Scientist: The target is SRP19, a signal recognition particle protein, from a Candidatus Lokiarchaeota archaeon. Where does our nanobody meet it?

Colleague: At a patch made of a helix, strand residues and nearby loops. Structures and binding outcomes here are all computed, with no experiment behind them.

Scientist: The target sequence is: MRKKPGIRIIWPQYFDSERSWKMGRRLPEDIAIPLPTADELMQAAISLGYDAYVNPMVKYPKTWWDPPGCLLIDTMGQKKRKVMEKLVEKVVVIRKQKAKEQAAAKKKKKRKKRK

The starting nanobody, numbered sequentially rather than by an antibody scheme, is: QVQLQESGGGLVQAGGSLRLSCAASGRTISDINTGWFRQAPGKEREFVAAIYARSSITKYVDSVKGRFTISRDNSKNTVYLEMNSLKPEDTAVYYCGALEPGDIRISRVEEINYWGQGTQVTVSS

Predicted structure:
Amino acid sequence: MRKKPGIRIIWPQYFDSERSWKMGRRLPEDIAIPLPTADELMQAAISLGYDAYVNPMVKYPKTWWDPPGCLLIDTMGQKKRKVMEKLVEKVVVIRKQKAKEQAAAKKKKKRKKRK
Amino acid sequence: QVQLQESGGGLVQAGGSLRLSCAASGRTISDINTGWFRQAPGKEREFVAAIYARSSITKYVDSVKGRFTISRDNSKNTVYLEMNSLKPEDTAVYYCGALEPGDIRISRVEEINYWGQGTQVTVSS
């Protein structure tokens, strides 16, 4: 169908602290994150109240050799840069929570092995 | 082209529980954004909950958070709404709604491509 107003494509490459502006980063290095994925961006978007969809097969043209995937997001009239800033903040929170859960699981395994 | 058929509605006392089912045919339900909606008498149809394509990620309207759970069983091509702690305000006809693959605005009633026939839920005090 025709493109719809307020739907934007957001590439994981935009967020990647491990790549240069030339290679697709669109956020300053100090707020960017290493190795972002479309799935992480999807989880962040829904947590913030946006509707979203991962298109898993499309490739970022500048870096066609990277793993494929992008996020389609309903920005609800917000500017793309503002949405991207909210997304990266949320991904950081999601990653911290996962790290806590993994640390707790590892501590339980270590206590079992002491015997 | 997807056909949706709801079931599981009924009359229940306040504080009770119901599970609604939405059986889909003509398309694999896990490939599309799907949701539950409701329409109380004299009111417009409103978004209740969504489950997103190829994921277990869900979204709820604030008034049902913590009480309702949307889920999907891919083997039965069916989406569920588990409703707990029901209140008289939850009384409505409940509809399953779905989008075409690649369409994303599941929480916007006016964007829904496919609707079921609806199932009545009545919560008495």

Does mutating isoleucine 106 to threonine, in CDR3, make it a better binder?

Colleague: No, a far worse one, by prediction. Ile106 hydrogen-bonds through its backbone to the target's Asp51, and with threonine the binder has no reliable placement. Threonine has the same backbone, so the contacts don't explain this. Perhaps the hydrophobic side chain supports the loop.

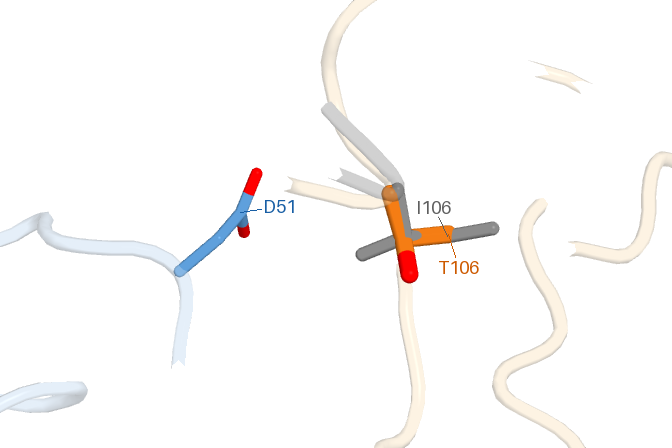
Isoleucine 106 to threonine, overlaid on the earlier pose near Asp51, with the old side chain gray, the new one orange and target residues blue. Each close-up shows one of several predicted models, with close polar atoms joined by dashes; some don't hold up in repeat predictions, and the text doesn't count them.

Scientist: With aspartate 31 to phenylalanine, in CDR1, would the binder lose grip?

Colleague: No, its predicted grip tightens, and this candidate becomes the current lead. Both residues only graze the target's Tyr53, so no new contact accounts for the gain. Shedding a negative charge at the interface's edge may help.

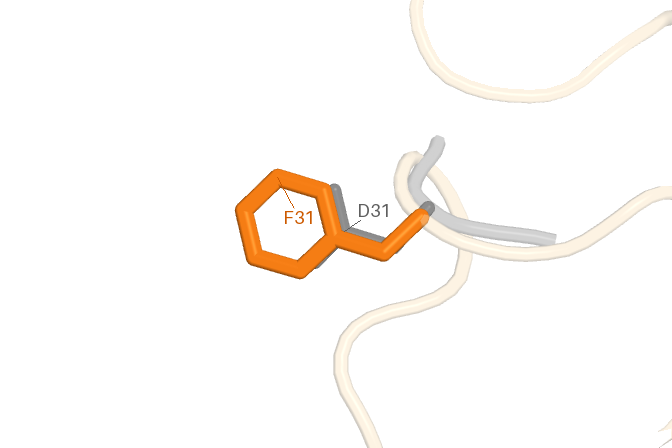
Aspartate 31 to phenylalanine, with no target residue close enough to draw.

Scientist: Does arginine 54 to glycine with isoleucine 57 to proline, both in CDR2, outperform the current lead?

Colleague: Yes, it is predicted to, and both mutations carry forward. Arg54 rests against the target's Pro56, while glycine makes no lasting contact. The binder's Pro57 keeps isoleucine's packing against the helix residues Met42 and Ile46 but gives up Gln43. The binder's Phe31 also gains a backbone hydrogen bond to Tyr53. A flexible glycine and a rigid proline may reshape the loop favorably, though neither can be credited alone.

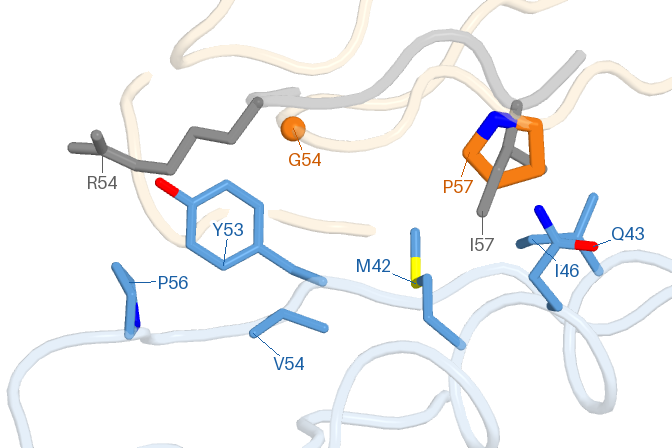
Arginine 54 to glycine and isoleucine 57 to proline, with target residues including Met42, Gln43, Ile46, Tyr53 and Pro56.

Scientist: Would asparagine 33 to arginine, in CDR1, bind less well than the current lead?

Colleague: Yes, far less well in the prediction. Asn33 hydrogen-bonds to the backbone of the target's Ala52, and with arginine no dependable complex emerges. A long, charged side chain probably can't fit where a short amide meets the strand.

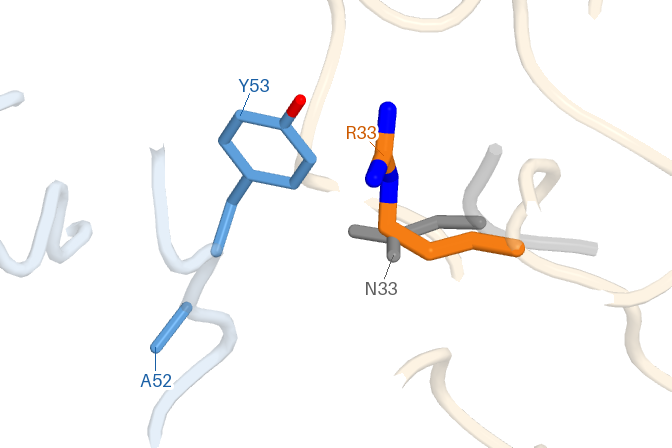
Asparagine 33 to arginine, beside the target's Ala52 and Tyr53.

Scientist: Is the binder worse after proline 101 to valine, in CDR3?

Colleague: No, predicted binding is about the same, so proline stays. Either residue just brushes the target's Tyr53. Nearby, the binder's Ile104 trades contact with Ile73 and Asp74 for Asp51, apparently an even exchange.

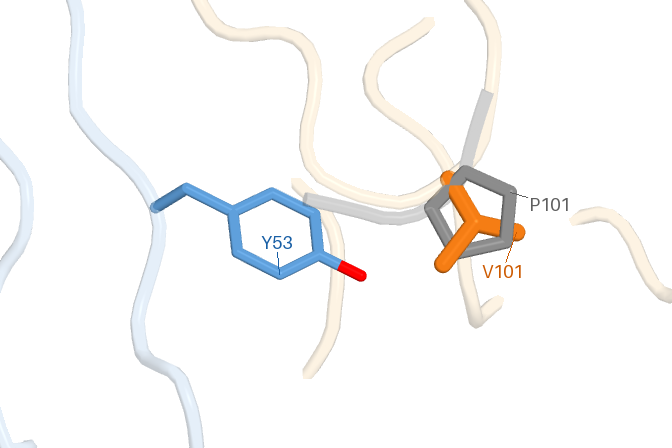
Proline 101 to valine, near the target's Tyr53.

Scientist: Do alanine 53 to serine and proline 57 to valine, together in CDR2, improve the binder?

Colleague: No, the prediction is far worse. Serine lies against the target's Tyr53 as alanine does, while valine keeps Ile46 but loses Met42. Reduced helix coverage, the loss of proline's rigidity or a polar group against the aromatic ring could each be responsible.

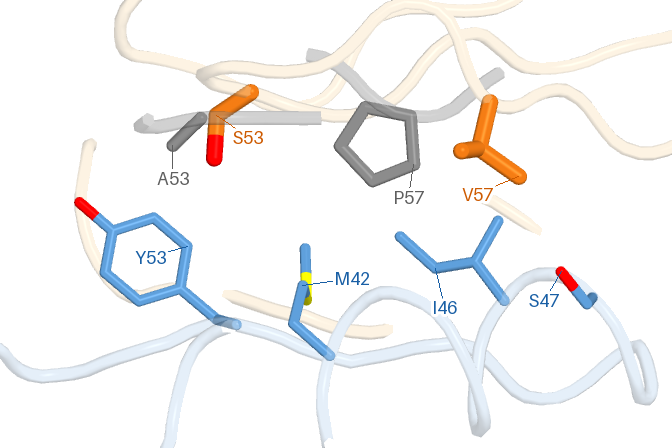
Alanine 53 to serine and proline 57 to valine, with the target's Met42, Ile46, Ser47 and Tyr53.

Scientist: Would glycine 102 to serine plus arginine 105 to histidine, both in CDR3, loosen the grip?

Colleague: Yes, the modelled grip loosens sharply. Serine, like glycine, only skims the target's Tyr53 and Leu72. Arg105 forms a salt bridge with Asp74 and a hydrogen bond to Pro5's backbone. Histidine still lies against Ile7 and Asp74, but loses the Pro5 bond and swaps the salt bridge for a hydrogen bond. Added packing elsewhere doesn't compensate. I suspect arginine's reach and charge matter, though serine may share the blame.

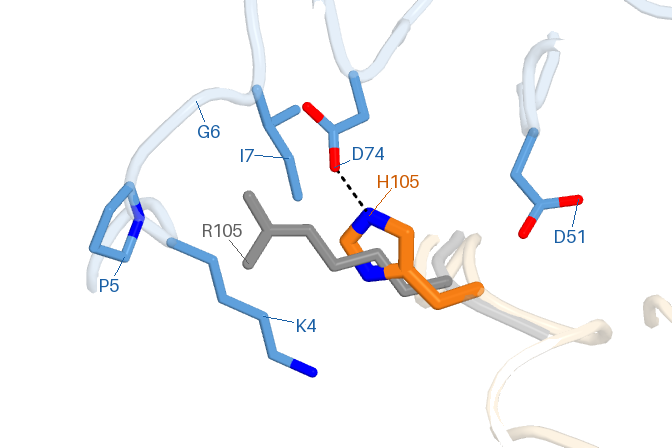
Arginine 105 to histidine, with target residues including Pro5, Ile7 and Asp74.

Scientist: Does isoleucine 104 to valine, in CDR3, outperform the current lead?

Colleague: Yes, it is predicted to bind better, and it takes over. Isoleucine touches the target's Ile7, Ala52, Tyr53, Leu72, Ile73 and Asp74. Valine keeps Ile7, Ala52 and Leu72 and adds Asp51. The binder's Gly102 now makes a backbone hydrogen bond to Tyr53, and its Asp103 a salt bridge to Lys4. The smaller hydrophobic side chain seems to let the loop settle so that its neighbors engage.

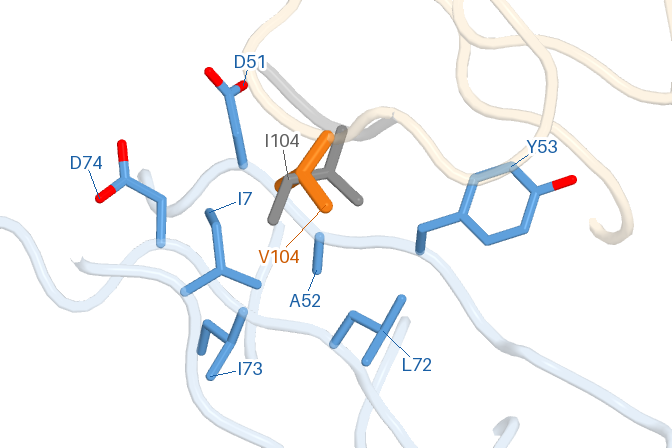
Isoleucine 104 to valine, among target residues including Ile7, Asp51, Ala52, Tyr53 and Leu72.

Scientist: Would asparagine 33 to threonine bind less well?

Colleague: Yes, predicted binding drops. The hydrogen bond to the target's Ala52 backbone disappears, as do the backbone bonds from the binder's Phe31 and Gly102 to Tyr53. Threonine is polar but probably too short, and Asn33 appears to help align both loops.

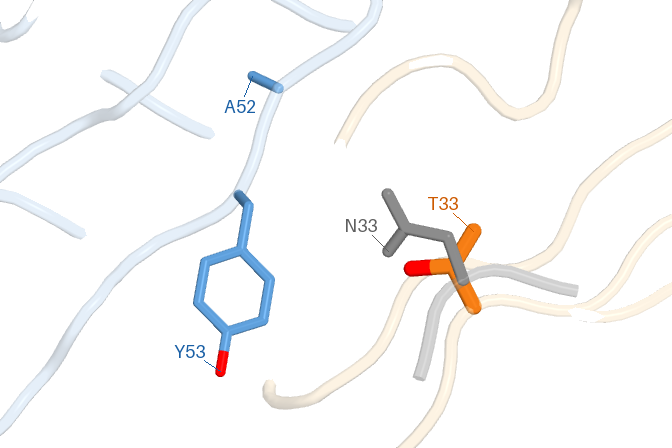
Asparagine 33 to threonine, beside the target's Ala52 and Tyr53.

Scientist: Is the binder worse after tyrosine 52 to proline, in CDR2?

Colleague: Yes, it is predicted to be far worse. Tyr52 covers the target's Met42, Ile46 and Asp51 and hydrogen-bonds to Asp51. With proline, the binding arrangement becomes uncertain. Proline offers neither the broad ring nor the hydroxyl, and may distort the backbone too.

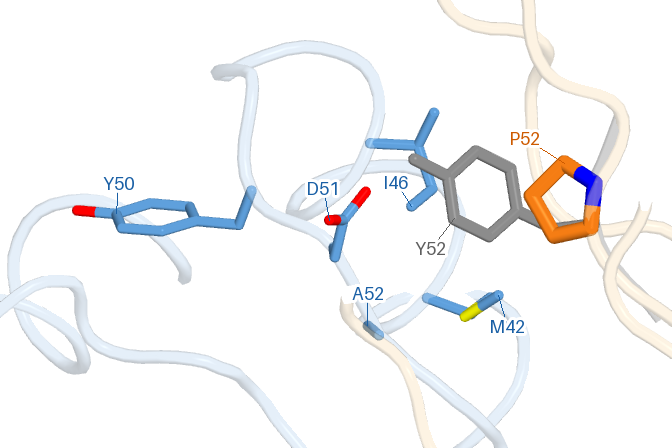
Tyrosine 52 to proline, overlaid on the earlier pose near the target's Met42, Ile46 and Asp51.

Scientist: Does phenylalanine 31 to tyrosine make a better binder?

Colleague: No, it's no different in the prediction, so phenylalanine remains. Both bond to the target's Tyr53 through their backbone, and the added hydroxyl finds no target partner.

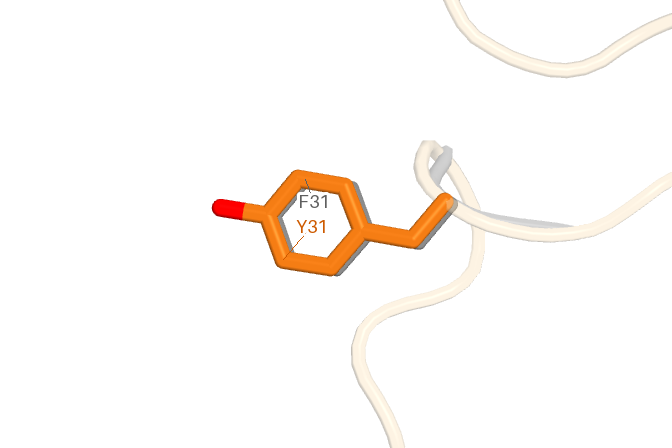
Phenylalanine 31 to tyrosine, with no target residue within drawing range.

Scientist: With proline 57 to arginine, would the binder lose grip?

Colleague: Yes, its predicted grip loosens greatly. Proline nestles against the target's Met42 and Ile46, whereas the arginine candidate has no trustworthy position on the target. A long, charged side chain likely suits that hydrophobic patch poorly, and the loop also loses proline's constraint.

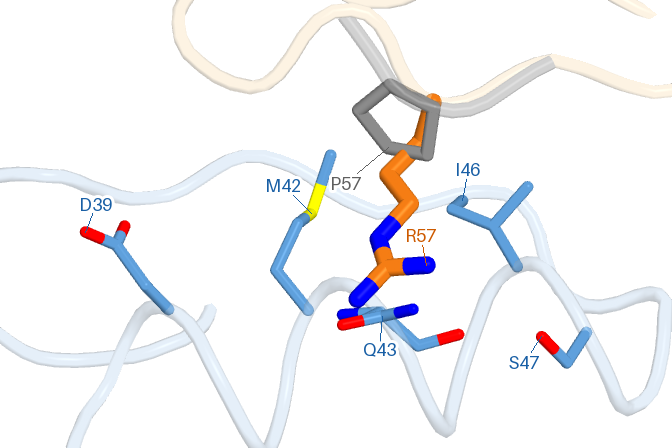
Proline 57 to arginine, overlaid on the earlier pose near the target's Asp39, Met42, Gln43 and Ile46.

Scientist: Does serine 55 to threonine, in CDR2, outperform the current lead?

Colleague: No, they are predicted to perform alike, and serine stays. A glancing contact with the target's Met42 gives way to an equally faint one with Asp39, which suggests a peripheral position.

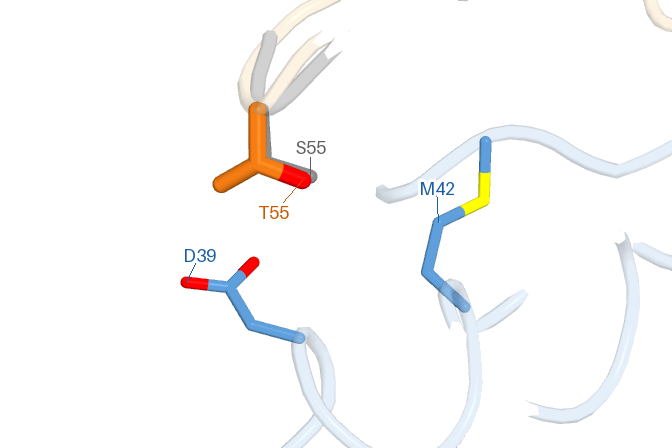
Serine 55 to threonine, near the target's Asp39 and Met42.

Scientist: Would proline 101 to phenylalanine with valine 104 to asparagine bind less well?

Colleague: Yes, the expected binding is far weaker, with no convincing docked structure. Pro101 only grazes the target's Tyr53, but Val104 sits against Ile7, Asp51, Ala52 and Leu72. A polar amide in that largely hydrophobic spot could be costly, as could a bulky ring at 101. This candidate can't separate the two.

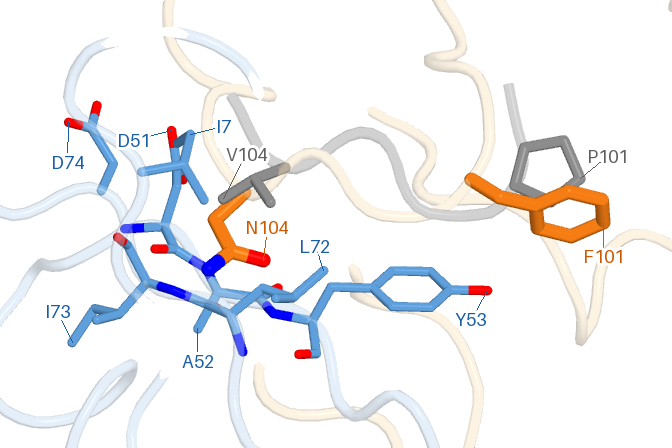
Proline 101 to phenylalanine and valine 104 to asparagine, overlaid on the earlier pose near the target's Ile7, Ala52, Tyr53 and Leu72.

Scientist: Is the binder worse after asparagine 33 to methionine?

Colleague: Yes, far worse by prediction, and its placement is unreliable. Methionine lacks the amide that bonds to the target's Ala52 backbone. With arginine and threonine also falling short, the position seems to need both asparagine's length and its hydrogen bonding.

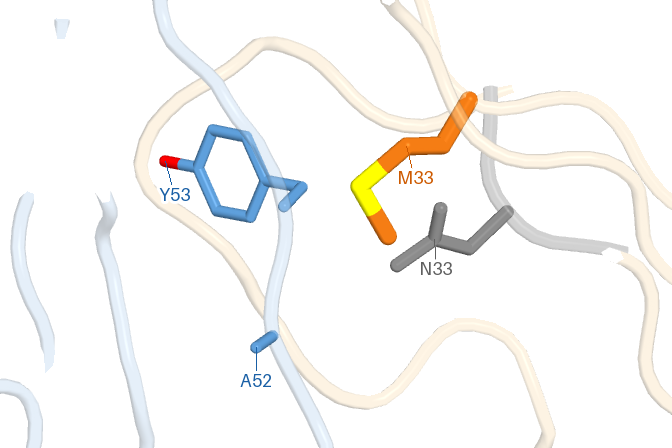
Asparagine 33 to methionine, beside the target's Ala52 and Tyr53.

Scientist: Does glycine 102 to proline improve the binder?

Colleague: No, it makes a worse one in the prediction. Glycine's backbone bond to the target's Tyr53 gives way to faint contacts with Arg2, Ile7 and Leu72. The binder's Pro101 and Val104 now lean on Tyr53, without making up the loss. Proline has no backbone NH and restricts the loop's shape, and either could cost that bond.

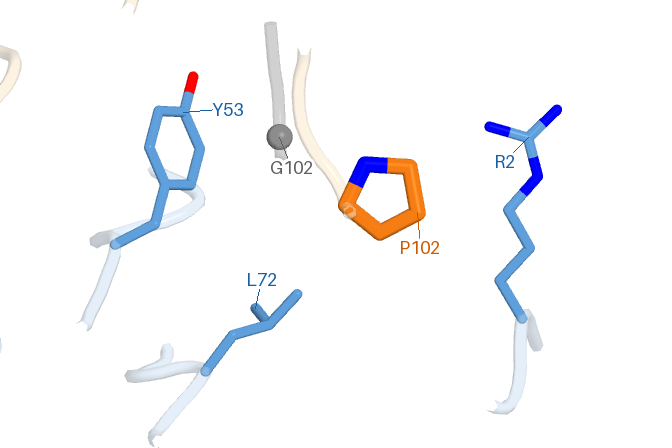
Glycine 102 to proline, with the target's Arg2, Tyr53 and Leu72.

Scientist: Would phenylalanine 31 to tryptophan loosen the grip?

Colleague: No, the computed grip stays about the same, so phenylalanine is kept. The backbone bond to the target's Tyr53 persists, and the larger ring adds no contact.

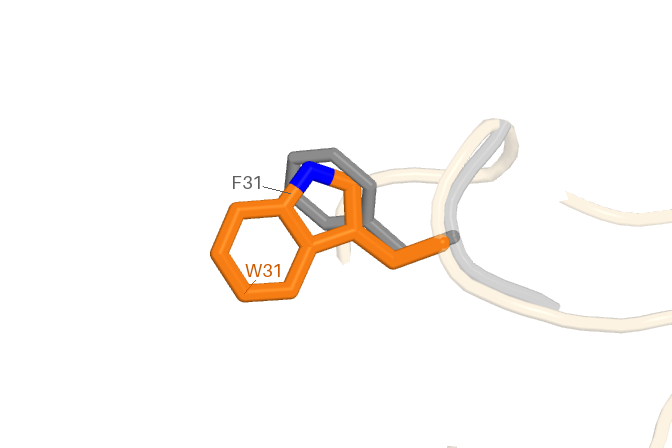
Phenylalanine 31 to tryptophan, with no target residue near enough to show.

Scientist: Does phenylalanine 31 to methionine with valine 104 to alanine outperform the current lead?

Colleague: No, their predicted binding is similar, and neither mutation is kept. The binder's Met31 preserves the backbone bond to the target's Tyr53. Ala104 retains Asp51 and Ala52 but loses Ile7 and Leu72. Those lost contacts may be dispensable, unless methionine offsets them.

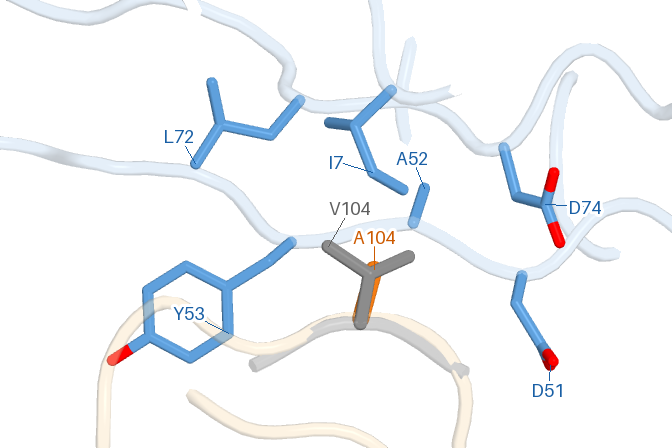
Valine 104 to alanine, among target residues including Ile7, Asp51, Ala52 and Leu72.

Scientist: Which design comes out best overall?

Colleague: The one combining aspartate 31 to phenylalanine, arginine 54 to glycine, isoleucine 57 to proline and isoleucine 104 to valine. It is predicted to bind far better than the start, with a confidently modelled interface. Its sequence is: QVQLQESGGGLVQAGGSLRLSCAASGRTISFINTGWFRQAPGKEREFVAAIYAGSSPTKYVDSVKGRFTISRDNSKNTVYLEMNSLKPEDTAVYYCGALEPGDVRISRVEEINYWGQGTQVTVSS

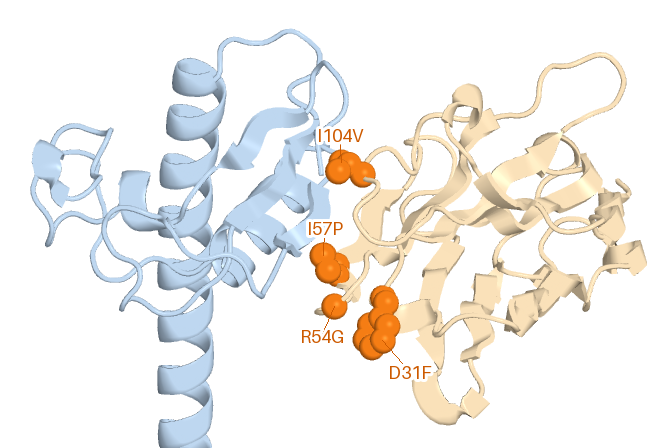
The final complex, with the target pale blue, the binder pale orange and the side chains that differ from the start as orange spheres.

Scientist: So what does this target want from a binder?

Colleague: The predictions favor hydrogen bonds along the target's Asp51, Ala52 and Tyr53, flanked by hydrophobic packing. On the binder, that means asparagine at 33, tyrosine at 52, glycine at 102 and isoleucine kept at 106. Against the helix they favor proline at 57, which arrives together with glycine at 54. Position 104 suits a small hydrophobic residue, and 31 accepts several large, uncharged ones.

The modelled charge pairs join the binder's Lys59 to Asp51, Arg105 and Arg108 to Asp74, and Asp103 to Lys4. Of those binder residues only Arg105 is mutated, and never alone, so their individual importance is uncertain.

The predictions argue against replacing the binder's Asn33, putting proline at 52 or 102, arginine at 57 or threonine at 106, and, less certainly, a polar side chain at 104.